Side-chain edits in an antibody against a TonB C-terminal domain

The target was a TonB C-terminal domain-containing protein from Hymenobacter, whose residues appear without a prefix: MLPRFWQQTDTARRRESHQFYHFINSQLKYPGNTLRAGIDGILYVHLTIAATGAVSQAMIKRRELKAEGGEDSYAEKGYADLDAEVLRVARFLRFQPNGAATDTITIAYRFRMQ

The starting antibody Fv had heavy (H:) and light (L:) chains, each numbered sequentially: VH: QVQLQHSGGGLEQPGGSLRISCAASGFTFTKVSMSWVRQAPGKGLQWVSTITKGRGETHYADSVRGRFTVSRDTSKNMVYLQMNSLRVEDTALYYCVKTERLYLFWGQGTLVTVSS VL: DIQMTQSPATLSVSPGETVTLSCRASQSLEDDLAWYRHKAGQAPMILVSGAAMRVSGAPARFSGSGYGTEFTLTITSLQSEDFAVYYCLQSNEKRTTFGQGTKVEVK

Computed backbone of the complex, before any changes:
């Protein structure tokens, strides 16, 4: 179970967010069509987290992506595959139970070619 | 699809010169860095030089600095490696590589042999 | 310049075994390291980037780990196509540095 790092401050927040992003990076794959299209950047995903720690909703809030140096014919599929990959990982995340009402957070997924 | 077509390899004598070329297609040539990587017989991969995207800064391994020159022609999507003052140890299979940091896209390579 | 040192230089192993390859950098890369497999007669293939992120097409038996100056690649249940040379590498927009390679060969 992952810590709710956004509920922490200072050193604890830095430590717990590092743990979170390290786990995320171990679960993600760089999709082949995305790579061929030269797409990289940041996807911002809005999570709704139940008191149980389950992710009840995940949706892409914003994309700061570019497609440079790749094949344009792969761009549409590349963007779609990237969305699908980040949402796939987001939906199986489990956080520590809270006992409170539904919580929300926006997290950043970074895919770096350059 | 990324295509990197090599030409210009062959046999030279020590002290000679040779120019090898790479024709690039399937990507926006001006938006990426291009590199040369070589593999001598029985040896590992060795980076040789890079020409960066944009204005095209050039960078060289110490073993070739002052002897090799990397260049490109953006109107023809060509990358060149001019090799002067060749040495026997420059004998290798030379790869043209599209470089996006950790992500390398390789041509088939061209053989350069330097022997007396 | 960054020096990349791989160990061991050669591994002699049987199919089905699990192996771990090591890479040391002369200065911190944080997680900015990739692993490539190079089979004779083929272009090198990326397996892992960012120390631990598999790239699409890399089999699940490949697992990367490490941060800073020490990195490992683990191959579980070696297959026939895994007998090859493995390179760690770091790269930026200007320079690329390969380790000297680890040859994995059949015992």
């Amino acid at each position: 179970m992952l810590p709710r790092f956004w509920q922490q401050t200072d050193t604890a927040r830095r430590r717990e967010s590092h743990q979170f992003y390290h786990f995320i990076n171990s679960q993600l794959k760089y999709p082949g069509n995305t790579l061929r299209a030269g797409i990289d950047g940041i996807l911002y995903v809005h999570l709704t987290i139940a008191a149980t720690g389950a992710v009840s909703q995940a949706m892409i809030k914003r994309r700061e992506l570019k497609a440079e140096g790749g094949e344009d014919s792969y761009a549409e599929k590349g963007y779609a595959d990237l969305d699908a990959e980040v949402l796939r990982v987001a939906r199986f995340l489990r956080f520590q139970p809270n006992g409170a009402a539904t919580d929300t957070i926006t997290i950043a997924y970074r895919f770096r070619m350059q | 699809q990324v295509q990197l077509q090599h030409s210009g390899g062959g046999l030279e004598q020590p002290g000679g010169s040779l120019r090898i070329s790479c024709a690039a297609s399937g990507f926006t040539f001006t938006k990426v860095s291009m590199s040369w990587v070589r593999q001598a017989p029985g040896k590992g991969l060795q980076w040789v030089s890079t020409i960066t995207k944009g204005r095209g800064e050039t960078h060289y391994a110490d073993s070739v600095r002052g002897r090799f020159t990397v260049s490109r022609d953006t109107s023809k999507n060509m990358v060149y490696l001019q090799m002067n003052s060749l040495r026997v140890e420059d004998t290798a299979l030379y790869y043209c590589v599209k470089t996006e940091r950790l992500y390398l896209f390789w041509g088939q390579g061209t053989l350069v042999t330097v022997s007396s | 310049d960054i020096q990349m040192t791989q160990s061991p230089a050669t591994l002699s192993v049987s199919p089905g075994e699990t192996v771990t390859l090591s890479c040391r950098a002369s200065q911190s890369l944080e997680d900015d390291l990739a692993w490539y497999r190079h089979k004779a007669g083929q272009a090198p293939m990326i397996l892992v980037s960012g120390a631990a992120m598999r790239v699409s097409g890399a089999p699940a038996r490949f697992s990367g780990s490490g941060y800073g100056t020490e990195f490992t690649l683990t191959i579980t249940s070696l297959q026939s196509e895994d007998f090859a040379v493995y390179y760690c590498l770091q790269s930026n927009e200007k320079r690329t540095t390969f380790g000297q390679g680890t040859k994995v060969e059949v015992k």

All structures and effects described here are predictions from a structural model, plausible but unverified by experiment.

The first mutant carried H:F105->V, and computed binding went down sharply. In the starting design, this CDR-H3 phenylalanine lay against target M113. With valine, the model could not place the antibody reliably, which suggested that a short, branched side chain could not replace the ring's broad nonpolar surface. The starting sequence remained the working design.

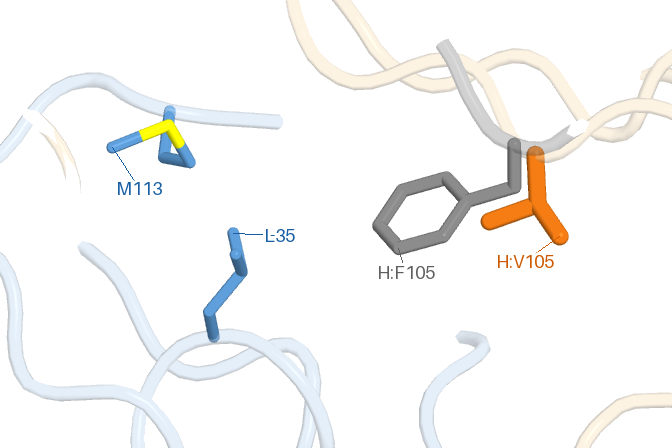
H:F105->V near target L35 and M113, with the old side chain in gray, the new one in orange and target residues in blue. These views use one predicted model apiece and draw its polar contacts as dashes; the description keeps to bonds found in a majority of the models.

Combining H:T28->Y with H:R101->Q was predicted to weaken binding greatly. H:T28, in CDR-H1, had only grazed G69 and G70, whereas H:R101, in CDR-H3, had packed against R112 and M113 and hydrogen-bonded to their backbone. No dependable complex emerged. The shorter, neutral glutamine was the likelier cause, although the edits were not separated.

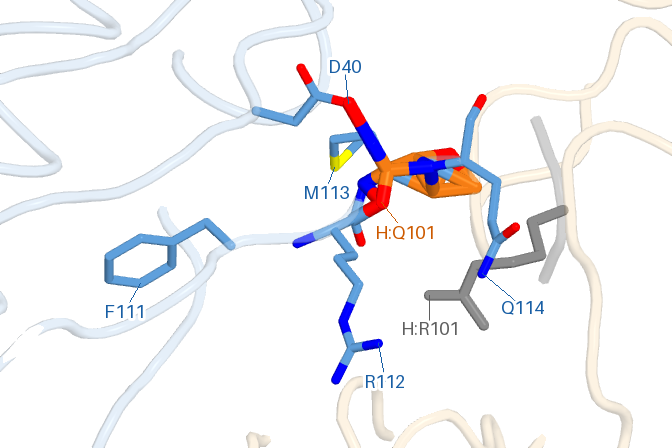
H:R101->Q with target R112, M113 and Q114.

The mutant with H:F27->L and H:R101->K ranked far lower. H:F27, in CDR-H1, had made only glancing contact with G69 and G70, and the binding mode again became uncertain. Lysine keeps arginine's charge but lacks its flat guanidinium group, which can donate several hydrogen bonds. That group may have mattered, though the leucine could also have disturbed CDR-H1.

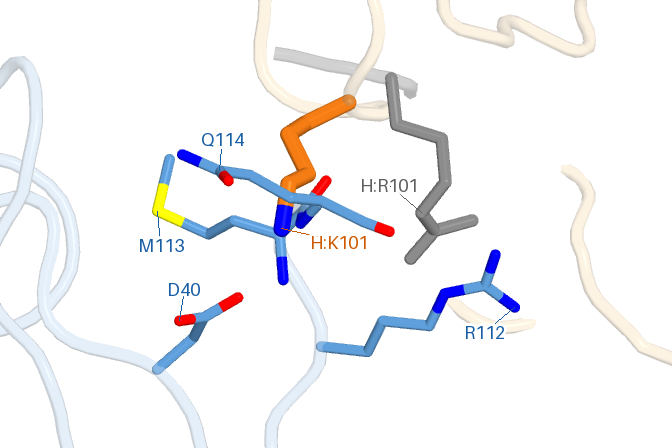
H:R101->K, laid onto the working design's pose, with target R112, M113 and Q114.

Together, H:T28->S, H:K98->L and H:Y103->A were predicted to be deleterious. In CDR-H3, H:K98 had hydrogen-bonded to the backbone of G69, and H:Y103 had rested against Y30, L35 and M113. None of the replacements held a steady contact, consistent with the loss of a donor and a large ring. The antibody shifted, gaining a salt bridge from H:K53 to E68 but losing the backbone hydrogen bonds from H:Q1 and H:V2 to E71.

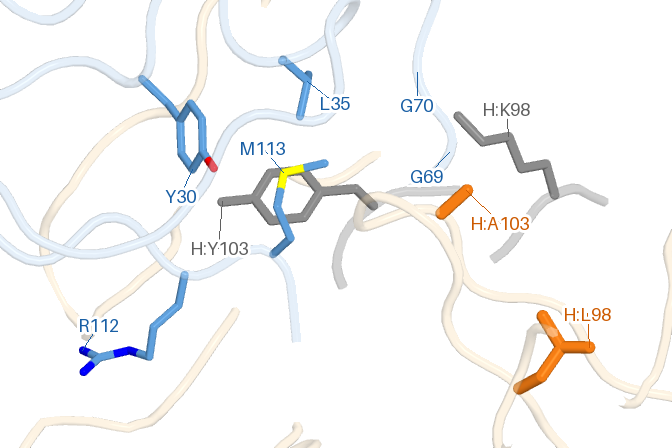
H:Y103->A and H:K98->L with target Y30, L35, G69 and M113.

With L:S56->G, the antibody was predicted to bind more tightly. This CDR-L2 serine had packed against P31 and formed a backbone-to-backbone hydrogen bond with Y30. Glycine gave up the packing but kept the bond, and neighbouring L:V55 came to rest on Y30. Removing the side chain probably let the loop settle more closely against the target. This mutant became the working design.

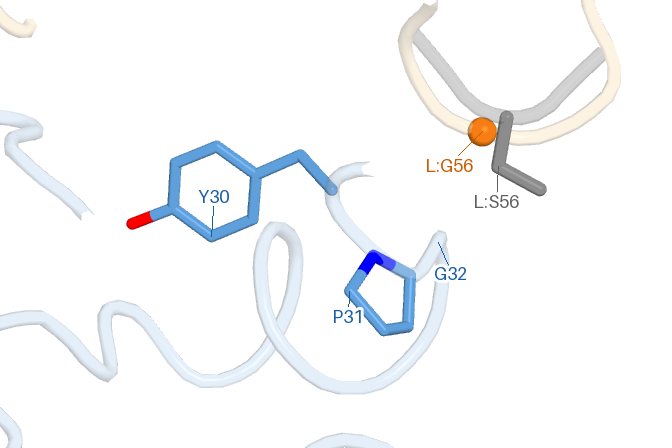
L:S56->G with target Y30, P31 and G32.

The edit L:R54->K was predicted to be neutral and was not carried forward. Both residues hydrogen-bonded to Y30 from main chain to main chain, which probably explained why these long, basic side chains were interchangeable in CDR-L2. New packing of the lysine on K29, and of L:A52 on S26, brought no clear advantage.

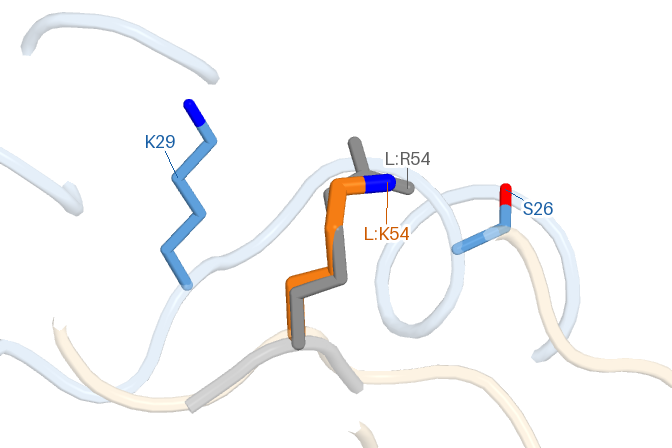
L:R54->K with target S26 and K29.

Computed binding went up when H:G26->V and L:A52->V were introduced together. H:G26, in CDR-H1, had brushed G70 and E71, and L:A52, in CDR-L2, had scarcely reached the helical residues N25 and S26. The valines packed against E71 and against N25 and S26, respectively, although H:Q1 lost its hydrogen bond to E71. Extra bulk plausibly filled loose spots, but neither edit could be credited alone. Both entered the working design.

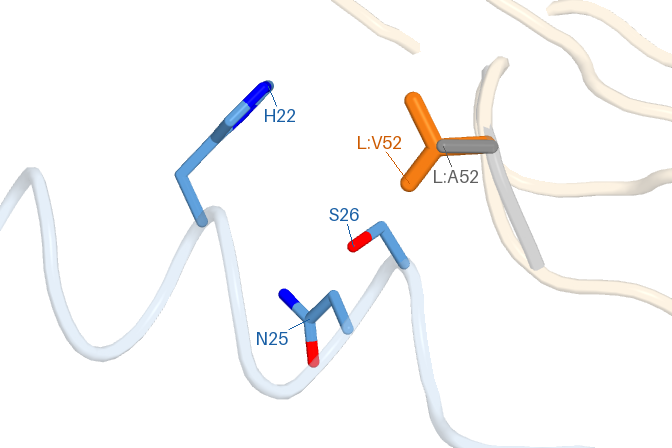
L:A52->V with target H22, N25 and S26.

The mutant carrying only H:Y103->F ranked much lower and was set aside. Phenylalanine, which lacks only tyrosine's hydroxyl, still packed against Y30, L35 and M113, so its own contacts did not explain the drop. Elsewhere, H:R101 lost its hydrogen bond to the M113 backbone, H:V32 left G69, and L:M53 left F111. In this background, the hydroxyl may have helped position the surrounding loops.

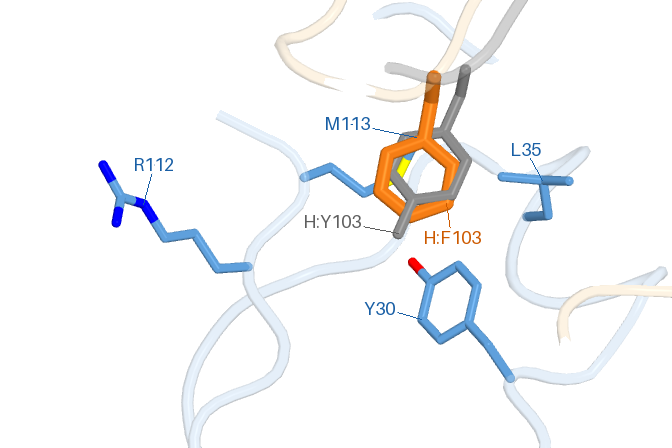
H:Y103->F with target Y30, L35 and M113.

Introducing H:R101->F was predicted to be strongly deleterious. The arginine had hydrogen-bonded to the backbone of R112 and M113, despite the positive charge on R112, and without it the model found no convincing pose. A phenyl ring cannot donate such bonds. This single edit, alongside the glutamine and lysine mutants, suggested that arginine's reach and hydrogen bonding outweighed the nearby like charge.

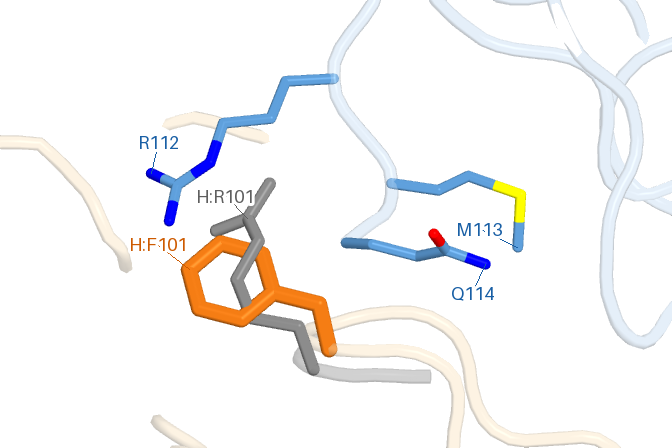
H:R101->F, laid onto the working design's pose, with target R112, M113 and Q114.

The combination of H:S33->A, H:Y103->F and L:R95->P was predicted to strengthen binding, and it became the working design. H:33 in CDR-H1 and L:95 in CDR-L3 had no steady target contact before or after, and H:F103 now had none either. Instead, H:L102 packed on M113 and H:L104 on L35 and M113, while H:E100 and H:F105 left M113 and H:R101 lost its bond to that residue's backbone. CDR-H3 had apparently rearranged to present its leucines. Since H:Y103->F alone had ranked far lower, one or both companion edits probably enabled this arrangement indirectly.

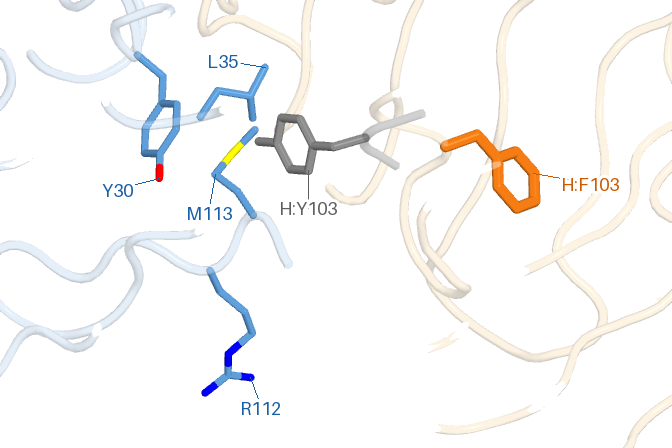
H:Y103->F with target Y30, L35 and M113.

Restoring starting residues through H:V26->G, L:G56->S and L:P95->R made computed binding go down. H:26 no longer packed on E71, and L:S56 regained P31 but lost the glycine's backbone hydrogen bond to K29. H:L102 and H:L104 both left M113, and H:L104 also left L35. The retained H:A33 and H:F103 thus seemed insufficient to hold the leucines in place, although no one reversion could be blamed.

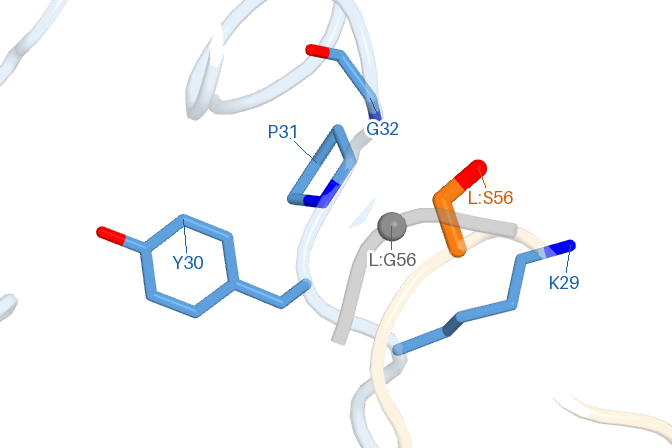
L:G56->S with target K29, Y30 and P31.

A mutant bearing H:K53->I, H:L104->I and L:G56->K was predicted to bind far more weakly. H:K53, in CDR-H2, had formed a salt bridge with E68, H:L104 had packed on L35, M113 and Q114, and L:G56 had hydrogen-bonded to K29 and Y30. The complex could no longer be modelled with confidence. Loss of the charge pair, altered branching or crowding at the glycine could each have contributed.

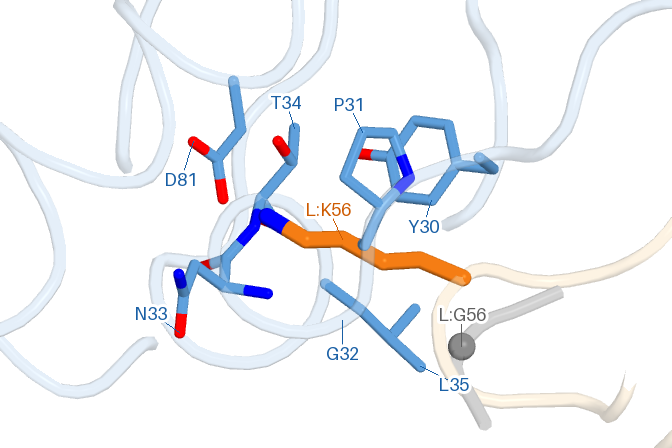
L:G56->K, laid onto the working design's pose, with target Y30, P31 and G32.

Computed binding also went down steeply with H:K53->D, H:R101->F and L:G56->P, which left the pose unresolved. Aspartate put a negative charge where lysine had paired with E68, phenylalanine removed the side-chain donor for the R112 backbone, and proline lacked the amide hydrogen that glycine could offer the target. H:R101->F had already been highly unfavorable alone, so the cost of the other edits remained unknown.

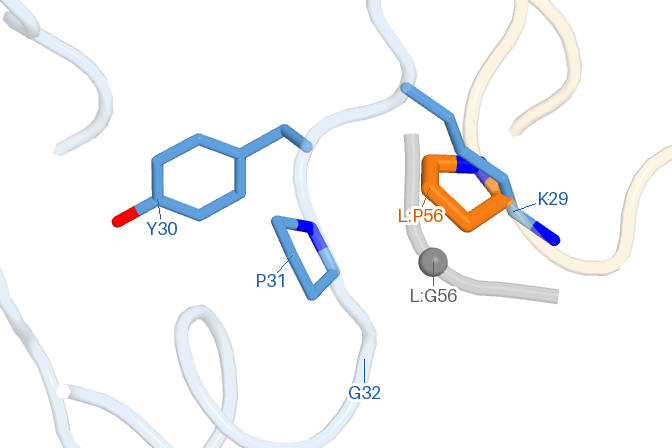
L:G56->P, laid onto the working design's pose, with target K29, Y30 and P31.

The edits H:F105->A, L:M53->V and L:V55->W together ranked far below the working design. H:F105 had by then been packing on L35 and R36, while in CDR-L2, L:M53 lay against L28 and Y30, and L:V55 against L35 and M113. No trustworthy pose remained. Shrinking two side chains and greatly enlarging a third probably spoiled the fit to this largely nonpolar surface.

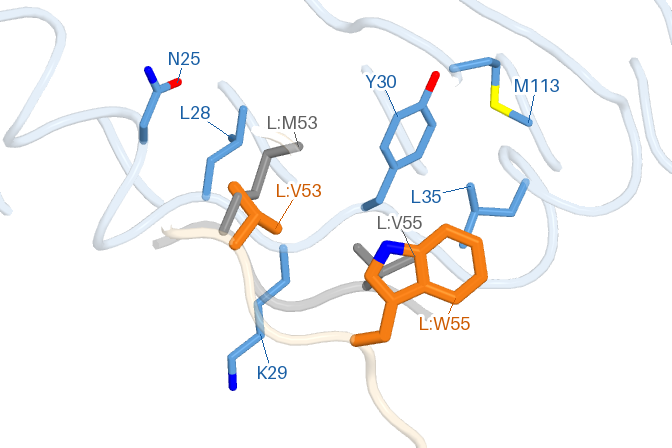
L:M53->V and L:V55->W with target L28, Y30, L35 and M113.

Making H:V32->I, H:L102->D and H:L104->I was predicted to weaken binding considerably. In CDR-H1, H:I32 packed on G69, which valine had only skimmed. H:I104 kept L35 and M113 but lost Q114, and H:D102 hardly reached M113, where leucine had packed. A carboxylate is a poor partner for methionine, making the aspartate a plausible, though unisolated, cause.

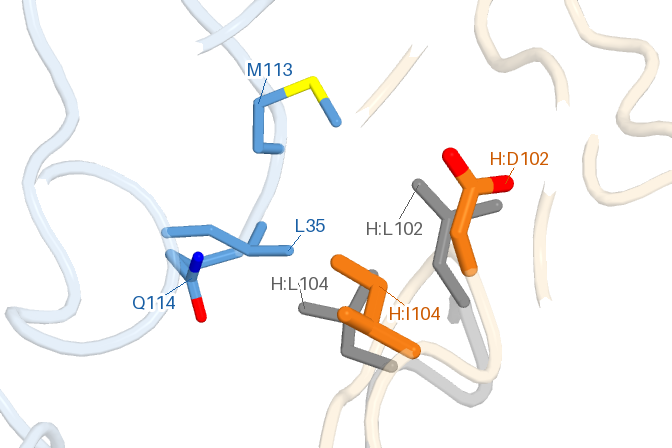
H:L104->I and H:L102->D with target L35, M113 and Q114.

The mutant with H:L102->R, L:S49->R and L:R54->P ranked much lower. H:R102 traded packing on M113 for a position near the like-charged R112. At framework position L:49, where serine had touched M113, arginine packed on Y30, formed a salt bridge with D40 and hydrogen-bonded to the R112 backbone. L:P54 kept the backbone bond with Y30. The antibody shifted, and H:R101 lost its bond to R112, H:L104 left M113 and L:V55 left L35. The new polar contacts apparently could not compensate.

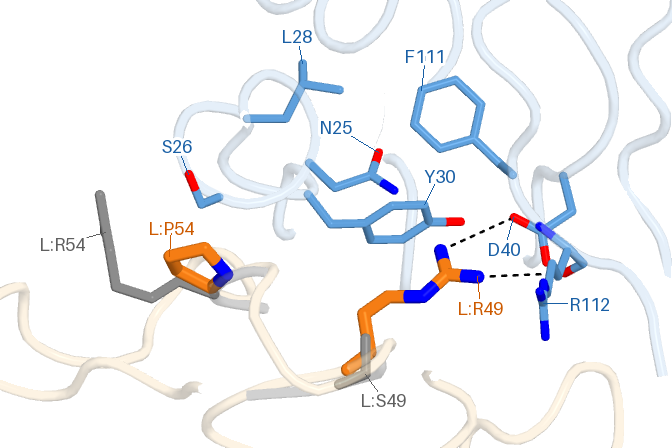
L:R54->P and L:S49->R with target Y30, D40 and R112.

Pairing H:L102->F with L:S49->Y was predicted to be highly deleterious. L:Y49 packed on M113 as serine had, but H:F102 lacked the leucine's steady contact, and L:V55 also lost M113. Gains elsewhere, including a salt bridge from L:D31 to R112, did not offset this. The added rings may have been too bulky for the space around the methionine.

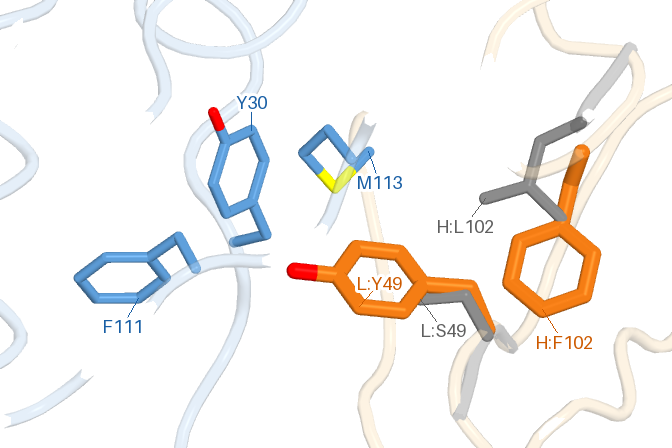
L:S49->Y and H:L102->F with target Y30, F111 and M113.

With L:R54->Y alone, the antibody was predicted to bind much more weakly. The arginine had sat near the like-charged K29 and bonded to Y30 through its backbone, and the tyrosine mutant had no well-defined pose. The old contacts did not explain so large an effect. Since lysine had been tolerated, a long, flexible, basic side chain may have suited this position better than a rigid ring.

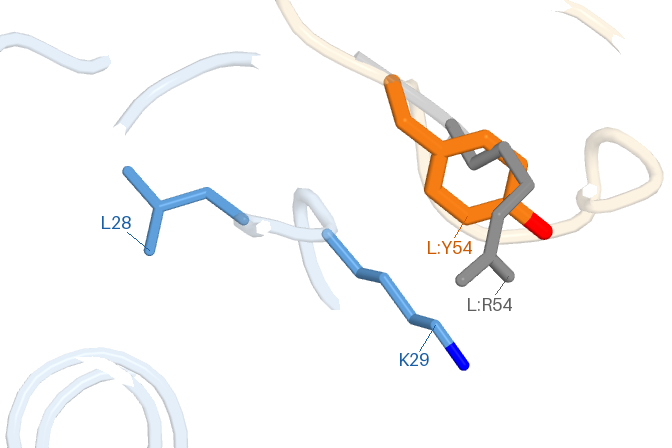
L:R54->Y with target L28 and K29.

The best design overall carried H:G26->V, H:S33->A, H:Y103->F, L:A52->V, L:S56->G and L:R95->P. It ranked far higher than the start and had a confidently predicted interface. Its sequence was: VH: QVQLQHSGGGLEQPGGSLRISCAASVFTFTKVAMSWVRQAPGKGLQWVSTITKGRGETHYADSVRGRFTVSRDTSKNMVYLQMNSLRVEDTALYYCVKTERLFLFWGQGTLVTVSS VL: DIQMTQSPATLSVSPGETVTLSCRASQSLEDDLAWYRHKAGQAPMILVSGAVMRVGGAPARFSGSGYGTEFTLTITSLQSEDFAVYYCLQSNEKPTTFGQGTKVEVK

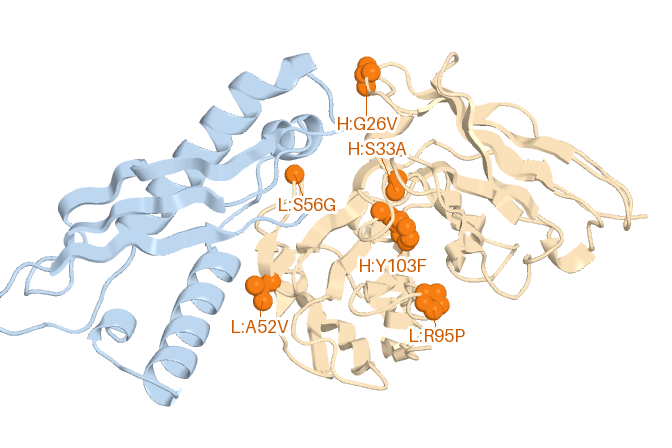
The whole final complex, with the target in pale blue, the antibody in pale orange and side chains differing from the start as orange spheres.

Taken together, the predictions favored a binder that covered target L35 and M113 with closely fitting nonpolar side chains: leucine at H:102 and H:104, phenylalanine at H:105 and valine at L:55, with a small serine alongside at L:49. They also favored backbone pairing between CDR-L2 and Y30, with glycine at L:56, arginine or lysine at L:54, and methionine at L:53 against L28 and Y30. Polar contacts completed the site, with H:R101 bonding to the R112 backbone, H:K98 to the G69 backbone and H:K53 pairing with E68. Valines at H:26 and L:52 were favored as a pair, and H:F103 only in the company of H:A33 and L:P95.

The predictions argued against replacing H:R101, shrinking H:F105 or placing tyrosine at L:54. Less directly, because the edits came in combinations, they discouraged charged or aromatic residues at H:102, bulky ones at L:49 and L:55, removal of the lysines at H:53 and H:98, and any of the tested replacements for L:G56.